# Fitting a helical minibinder to HypA

The surface that this binder covered on HypA, a hydrogenase maturation factor from Alphaproteobacteria, was formed mainly by two helices, one of them at the very start of the chain. Together with neighbouring loops, they presented a hydrophobic patch with charged side chains around it. The binder was a 93-residue miniprotein.

Target sequence: MHELSITRNIVAIVAEAAKGRPVDRVTLEVGRLSGVMSTAIAFCFDVVAKGTALEAAQLQIKEIDGRARCHDCGDEFDTPDLYTSCPCGSHRFTRLRGEELKIKTMELREVA

Starting binder sequence: NRVERRLKRILRRKLSRGFRRFLRRFRREHPDADEEEIELWRGLFDRLLDILAREAAKNGGDLNVAERFVRAMASQPFSPDLRGFFRELAKEF

Computed backbone of the complex, before any changes:
Amino acid sequence: MHELSITRNIVAIVAEAAKGRPVDRVTLEVGRLSGVMSTAIAFCFDVVAKGTALEAAQLQIKEIDGRARCHDCGDEFDTPDLYTSCPCGSHRFTRLRGEELKIKTMELREVA
Amino acid sequence: NRVERRLKRILRRKLSRGFRRFLRRFRREHPDADEEEIELWRGLFDRLLDILAREAAKNGGDLNVAERFVRAMASQPFSPDLRGFFRELAKEF
């Protein structure tokens, strides 16, 4: 199970970093080229977070659009899918973003 | 909420055959899946029933809202297992 396993790993990482403190918010960056739908992560999150430090956490997901830089013409161009290549015809490019699947920030309950 | 609990019971009765069918396929395709993963799928089914019951309650008990939601989710480019989960449930409408 791809999405469920990914969500379990995310929650485990955040829960470990929280050191027993309740988590108020988790912000994820999910690239449109990552192969994972953010809606699926959001659907799984409540079930996986139950009984953890994240049980009451707000989940925020920032979707990151694909972009690349061409090595032949030097231009940056949008990559809405994995099959897009440079408008100049080159297949020699480096992806700049769009493949993210990471925890951007976590916000813990402050001790008063 | 008595209305949501009643609608959830109706939806559980309606969709359980589809969920059992999904679980049988999932176990066949993933013979190494442990009890914890199966319980997560049961949790996802229960959570889905909560969502559907709440939406139906907001719409006067209209179960067509639940059908539209499940069919919309089944149309998403999810992984094969998650797509299979929603597709098997959609068959029960």

All structures here were computed, and every binding outcome is a prediction drawn from a modelled interface, not a measurement.

In the starting design, the binder's helix 2 laid Leu40, Leu44, Leu48 and Ile51 across a patch that included target Leu4, Phe43 and Val47. On the same helix, Glu36 and Arg47 formed salt bridges with target Arg8 and Asp46, respectively. A binder loop carrying Pro77, Phe78 and Ser79 met target Met37, Ala40 and Glu3, while helix 4 brought Leu82, Phe85 and Phe86 against target Phe43.

A script chose the replacements. Each trial was built on, and compared with, the best design so far, called the incumbent.

## Trial 1: L40D+L44Y

The sequence containing L40D+L44Y was predicted to bind the target far more loosely. On binder helix 2, Leu40 had rested against target Leu4 and Arg8, and Leu44 against target Leu4, Phe43, Cys44 and Val47. The variant could not be placed reliably. A carboxylate on a greasy surface or an oversized tyrosine could each have been responsible. The starting design stayed.

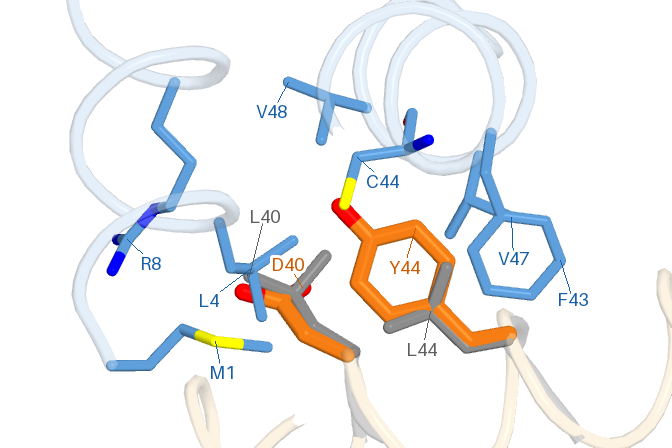
L40D+L44Y laid onto the incumbent's pose near target Leu4, Arg8, Phe43 and Val47, with old side chains gray, new ones orange and target residues blue. Each close-up shows one of several predicted models, with close polar atoms joined by dashes; a bond that most other predictions lack is treated as absent in the text.

## Trial 2: R47K+E67R

R47K+E67R was strongly favorable for predicted binding. Binder Arg47 had paired with target Asp46 and leaned on target Val47. Lysine kept both contacts, and also packed against target Phe43 and hydrogen-bonded to its backbone. Position 67, on binder helix 3, had no stable target contact before or after.

Elsewhere, binder Glu37 gained a salt bridge to target Arg8, binder Leu40 reached target Val47, and binder Leu48 left target Phe43. The slimmer lysine may have fitted this spot better, though its effect was not separated from that of E67R. Both replacements were carried forward in the new incumbent.

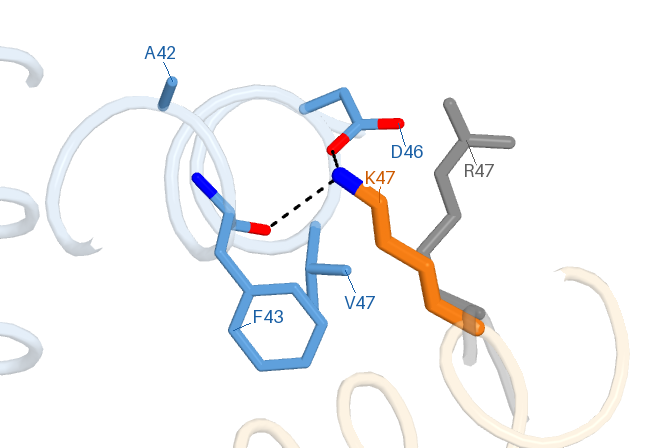
R47K beside target Ala42, Phe43, Asp46 and Val47.

## Trial 3: E36N+F86R

Introduced into this binder, E36N+F86R was a major setback for predicted binding. Binder Glu36 had formed a salt bridge with target Arg8, and binder Phe86 had touched target Phe43. No trustworthy complex emerged. Asparagine lacks the charge for that bridge, and arginine brings a charge where aromatic rings had met, so either could have hurt. The pair was dropped.

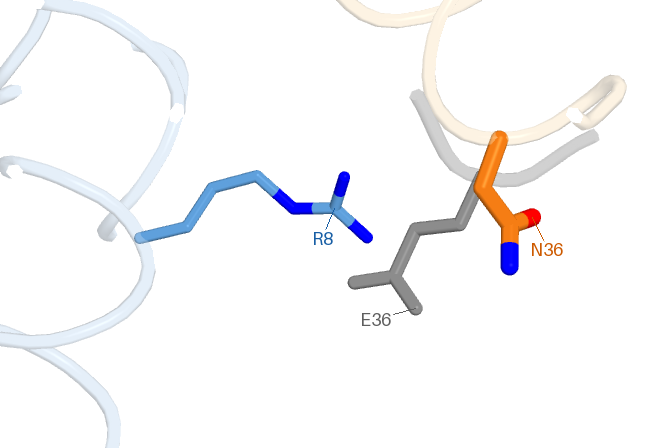
E36N beside target Arg8.

## Trial 4: P77S+F78L

The sequence containing P77S+F78L was expected to bind much more loosely. In the binder loop, both original residues had covered target Met37, with the phenylalanine also reaching target Ala40. The variant's position was uncertain. Serine may have loosened the loop, while leucine offered less surface than the ring. The incumbent held.

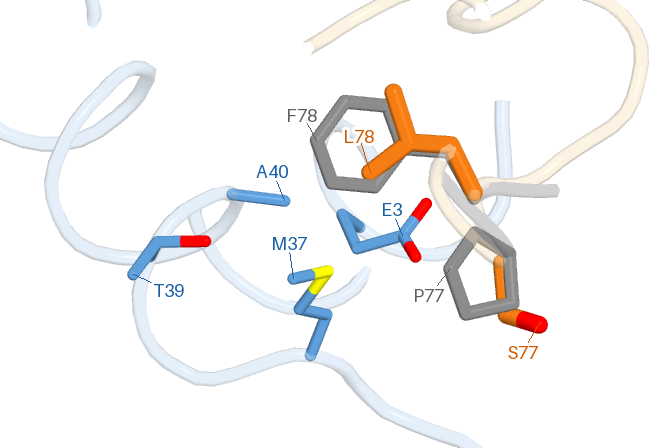
P77S+F78L near target Glu3, Met37, Thr39 and Ala40.

## Trial 5: S79N+F86W

S79N+F86W was strongly unfavorable for modelled binding. Binder Ser79 had hydrogen-bonded to target Glu3 through both its backbone and its side chain. Asparagine kept a side-chain bond and lay against target His2 and Glu3, but the backbone bond disappeared. Binder Trp86 still met target Phe43. The lost bond or the bulkier ring might explain the decline, and neither replacement was kept.

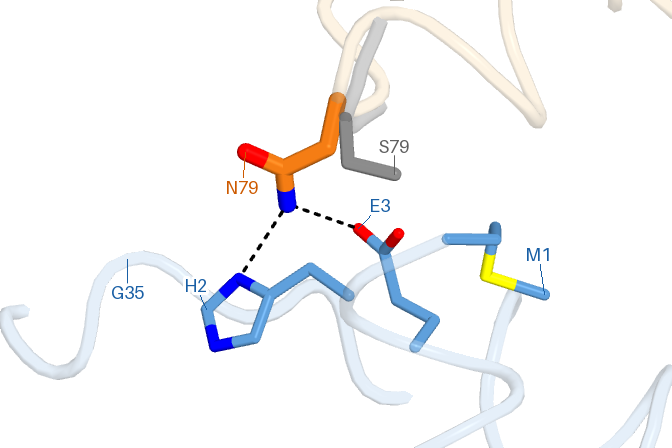
S79N near target Met1, His2, Glu3 and Gly35.

## Trial 6: L40K+L44F

In this binder, L40K+L44F was a large setback for computed binding. The incumbent's Leu40 had nestled among target Leu4, Arg8, Val47 and Val48, with its Leu44 on the adjoining patch around target Phe43 and Cys44. The variant found no dependable placement and was discarded. Lysine may have been repelled by target Arg8, and phenylalanine may have crowded a space suited to leucine.

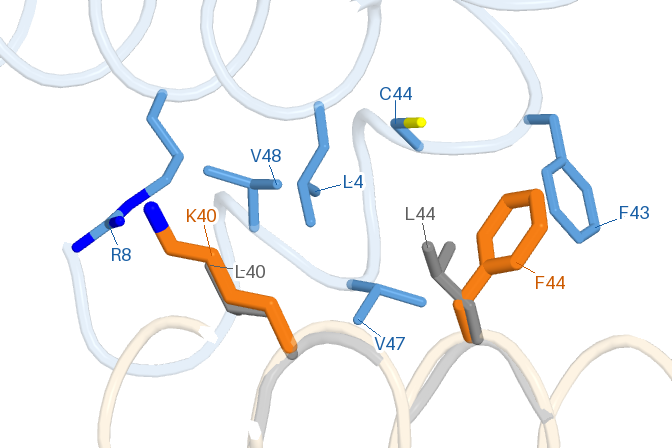
L40K+L44F laid onto the incumbent's pose near target Leu4, Arg8, Phe43 and Val47.

## Trial 7: L40M+Q76Y

The sequence containing L40M+Q76Y was predicted to bind far more loosely. Binder Leu40 had filled the site by target Leu4 and Val47, whereas Gln76 in the binder loop had only grazed target Met37. The new complex was too uncertain for contacts to explain the result. Methionine is hydrophobic too, so leucine's branched shape may have mattered, but the tyrosine could equally have been at fault. The incumbent remained.

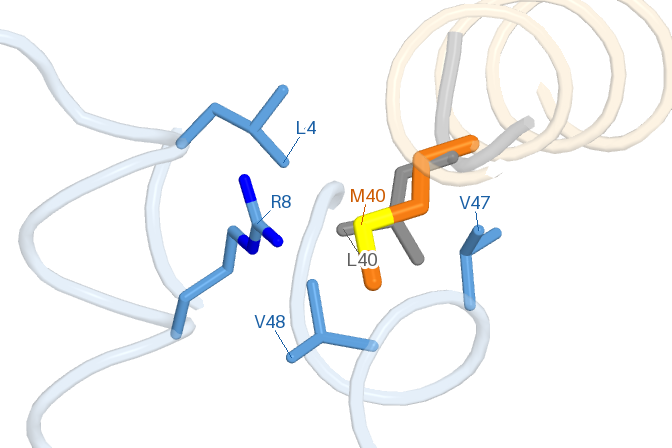
L40M among target Leu4, Arg8, Val47 and Val48.

## Trial 8: P77M+F78L

P77M+F78L was highly unfavorable for predicted binding. Binder Met77 touched target Ala40 where proline had touched target Met37. Binder Leu78 kept target Met37 but lost target Ala40. The backbone hydrogen bond from binder Ser79 to target Glu3 also vanished, suggesting that the original proline and phenylalanine helped to position their neighbour. The variant was set aside.

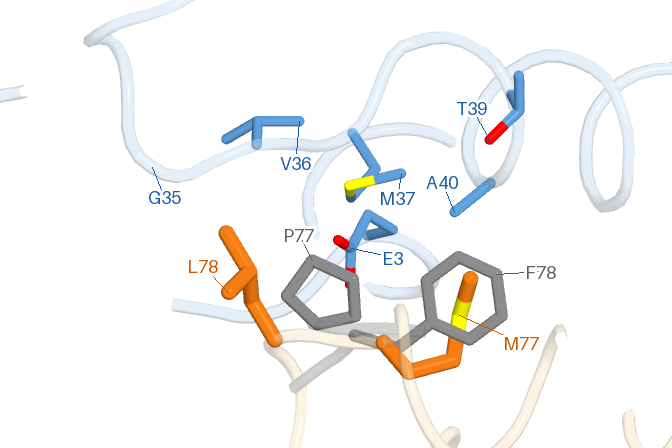
P77M+F78L near target Glu3, Met37 and Ala40.

## Trial 9: Q76E+P77E

Introduced into the binder loop, Q76E+P77E was a setback for expected binding. Position 76 still only brushed target Met37, and position 77 went from packing against it to a glancing touch. Binder Glu37 also lost its salt bridge to target Arg8. Glutamate was probably a poorer partner than proline for a nonpolar methionine. The incumbent was unchanged.

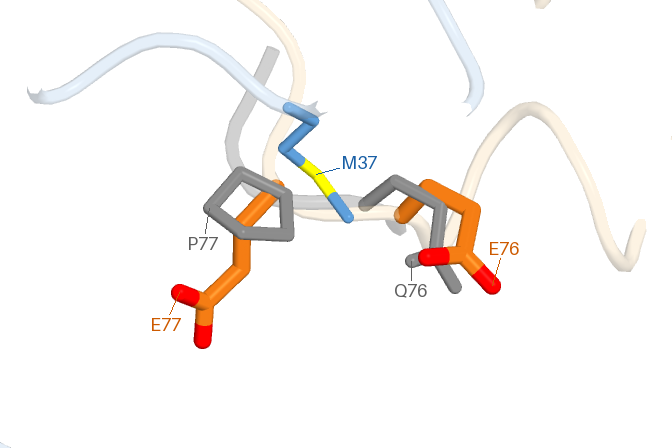
Q76E+P77E beside target Met37.

## Trial 10: L40E+F78V

The sequence containing L40E+F78V was computed to bind much more loosely. It altered both the helix 2 contact around target Leu4 and the loop contact with target Met37 and Ala40, and no reliable arrangement resulted. Burying glutamate is costly and valine has little of phenylalanine's reach, so both patches may have suffered. Neither replacement was retained.

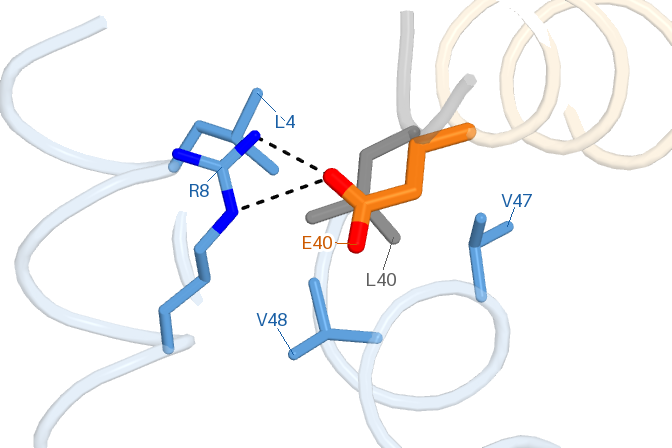
L40E among target Leu4, Arg8, Val47 and Val48.

## Trial 11: E36P+L40F

E36P+L40F was strongly unfavorable for modelled binding. Binder Glu36 and Leu40 had both met target Arg8, with the leucine also covering nearby hydrophobic residues. The variant's contacts could not be established. Proline removes the charge and can distort a helix, while phenylalanine may have been too broad for the leucine's site. The incumbent stood.

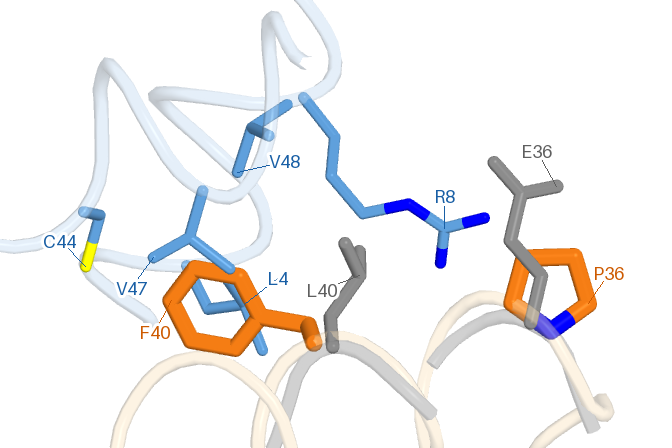
E36P+L40F laid onto the incumbent's pose near target Leu4, Arg8, Val47 and Val48.

## Trial 12: K47M+S79K

Introduced into the incumbent, K47M+S79K was a severe setback for predicted binding. Binder Lys47 had bonded to target Asp46 and the backbone of target Phe43, and binder Ser79 to target Glu3. The variant had no convincing placement and was dropped. Methionine can make neither of lysine's polar bonds, and a long lysine at 79, despite its complementary charge, may not have reproduced serine's close fit.

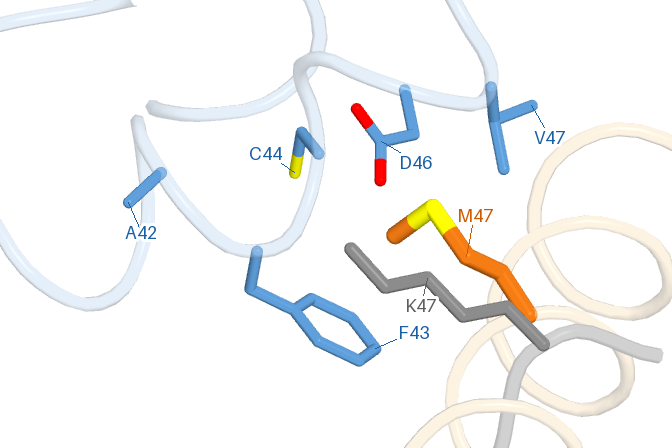
K47M beside target Ala42, Phe43, Asp46 and Val47.

## Trial 13: D81R+L82Q

The sequence containing D81R+L82Q was expected to bind far more loosely. On the incumbent's helix 4, Asp81 had no persistent target contact, while Leu82 lay against target Glu3 and Phe43. The variant's pose remained unresolved. A polar glutamine beside the target's ring was a plausible cause, although the charge reversal next door could have contributed. Both replacements were rejected.

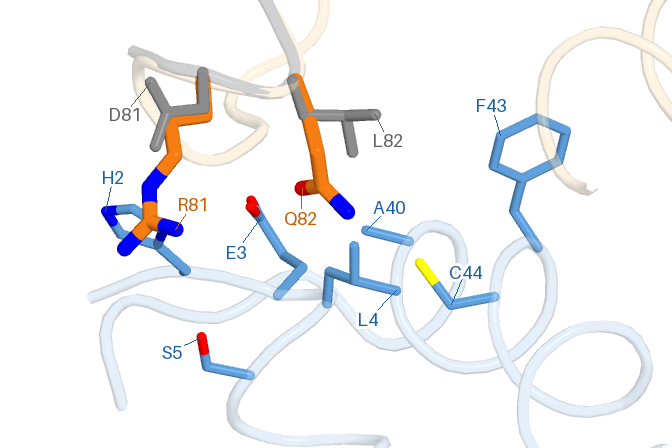
D81R+L82Q laid onto the incumbent's pose near target His2, Glu3, Ala40 and Phe43.

## Trial 14: D34E+E55L

D34E+E55L was favorable for predicted binding. Asp34, in a binder loop, had formed a salt bridge with target Arg8, yet glutamate there made no lasting contact. Position 55 on binder helix 2 had none before or after. Binder Lys47 gained a hydrogen bond to the backbone of target Ala42, while binder Glu37 lost its bridge to target Arg8 and binder Leu40 lost target Val48.

These contacts did not clearly explain the gain, which may have come from a subtle change in how helix 2 sat. The variant became the incumbent, now carrying D34E+R47K+E55L+E67R.

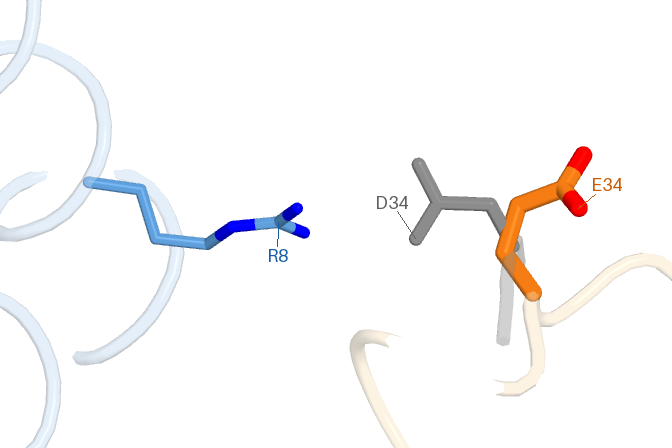
D34E with target Arg8.

## Trial 15: K47Y+S79Q

In this binder, K47Y+S79Q was a major setback for computed binding. Binder Lys47 had engaged target Asp46 and the backbone of target Ala42 and Phe43, while binder Ser79 held target Glu3. No credible pose was found. Tyrosine cannot form the salt bridge, and glutamine may have been too long to substitute for serine. The incumbent stayed.

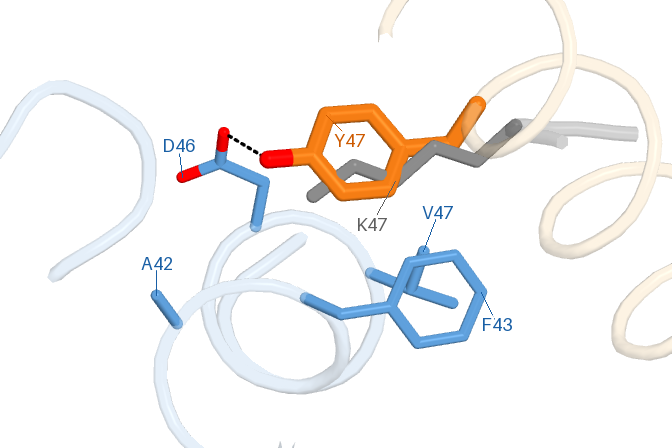
K47Y beside target Ala42, Phe43, Asp46 and Val47.

## Trial 16: P77N+L82F

The sequence containing P77N+L82F was predicted to bind more loosely. Binder Asn77 only skimmed target Met37, where proline had packed. At binder position 82, phenylalanine kept target Ala40 and Phe43 but traded target Glu3 for Cys44. Binder Leu40 regained target Val48, and binder Lys47 lost its bond to target Ala42. The ring seemed to find room, perhaps by shifting the interface, and thinner loop packing may also have cost something. The pair was not kept.

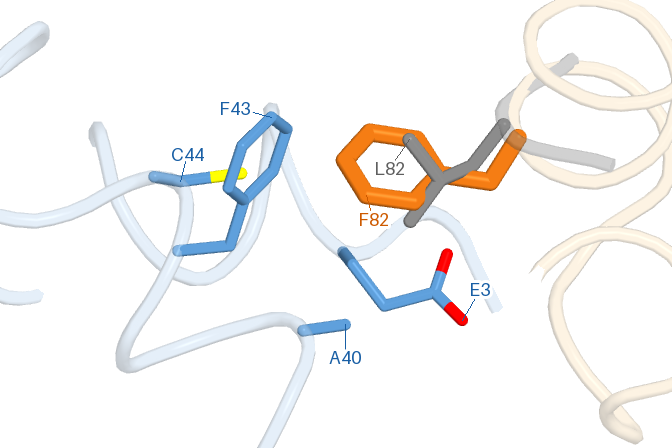
L82F among target Glu3, Ala40, Phe43 and Cys44.

## Trial 17: L82R+F85R

L82R+F85R was highly unfavorable for expected binding. Both original residues on binder helix 4 had pressed against target Phe43, with the leucine also touching target Glu3 and Ala40. The variant could not be positioned with confidence. Neighbouring arginines probably suited this largely nonpolar contact poorly and may have repelled each other. The incumbent held.

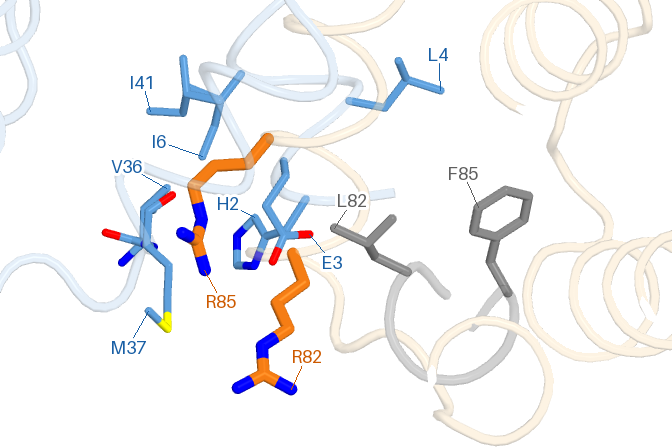
L82R+F85R laid onto the incumbent's pose near target Glu3, Leu4, Met37 and Ile41.

## Trial 18: E37D+F78D

Introduced into this binder, E37D+F78D was a large setback for modelled binding. Glu37 on helix 2 had made only marginal contact with target Met1, Leu4 and Arg8, whereas binder Phe78 had covered target Met37 and Ala40. No dependable complex emerged, and the variant was discarded. Exchanging a broad ring for a small charged group seemed the likelier cause, though it was not tested alone.

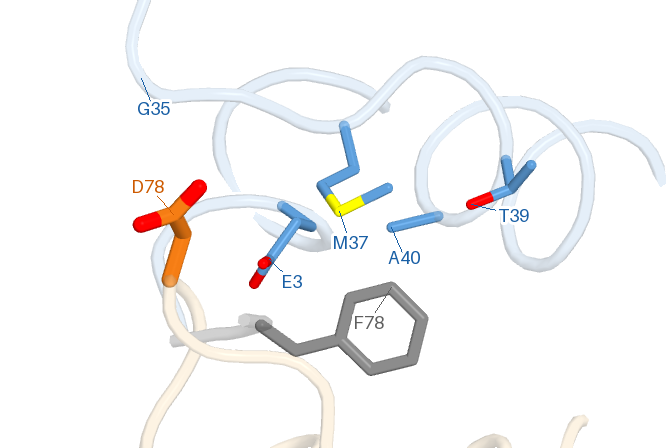
F78D laid onto the incumbent's pose near target Glu3, Met37 and Ala40.

## Trial 19: F26V+I51R

The sequence containing F26V+I51R was predicted to bind far more loosely. Binder Ile51 had touched target Phe43, but arginine found no steady partner. Binder Lys47 lost its hydrogen bonds to the target backbone, and new contacts from binder Leu40 to target Val48 and binder Ser79 to target His2 apparently did not compensate. Position 26 on binder helix 1 stayed out of the interface, although shrinking it might have disturbed the fold. Neither replacement was kept.

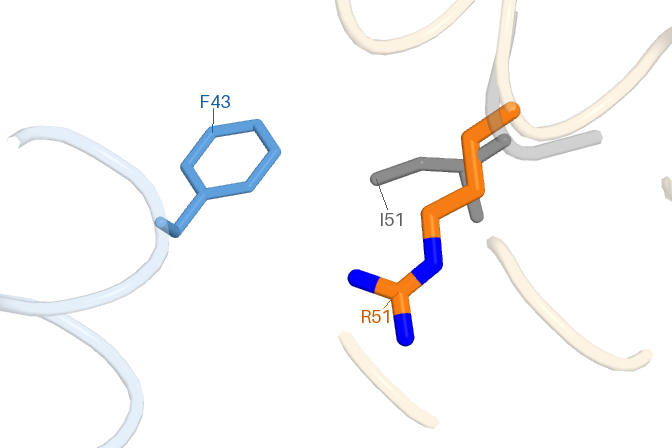
I51R with target Phe43.

## The resulting design

The best design overall came from trial 14 and carried D34E+R47K+E55L+E67R. Its predicted binding was far better than that of the starting design, and its interface was modelled with confidence.

Final binder sequence: NRVERRLKRILRRKLSRGFRRFLRRFRREHPDAEEEEIELWRGLFDKLLDILARLAAKNGGDLNVARRFVRAMASQPFSPDLRGFFRELAKEF

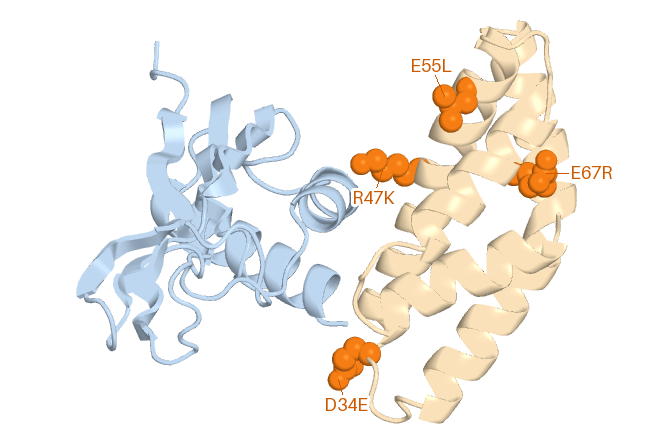
The whole final complex, with the target pale blue, the binder pale orange and the side chains that differ from the start as orange spheres.

## What HypA wants from a binder

The predictions favored a hydrophobic cover over target Phe43, supplied in the final model by binder Leu44, Leu48, Ile51, Leu82, Phe85 and Phe86, with binder Leu40 extending it to target Leu4. Every variant that replaced binder Leu40 fared far worse, even with methionine or phenylalanine. In the binder loop, the preferred arrangement was a rigid Pro77 and an aromatic Phe78 over target Met37, followed by a small Ser79 that hydrogen-bonded to target Glu3 through both backbone and side chain.

Around this core, the predictions favored complementary charges: binder Glu36 facing target Arg8, and binder Lys47 reaching both target Asp46 and the adjacent backbone. The other retained replacements, at binder positions 34, 55 and 67, had no steady target contact, so any contribution was probably indirect.

Because replacements always came in pairs, these preferences for single positions are inferences. Taken together, the predictions argued against putting charged or polar groups into the hydrophobic contacts, enlarging binder Leu40 or Leu44, shrinking binder Phe78, lengthening binder Ser79, or removing the charges at binder positions 36 and 47.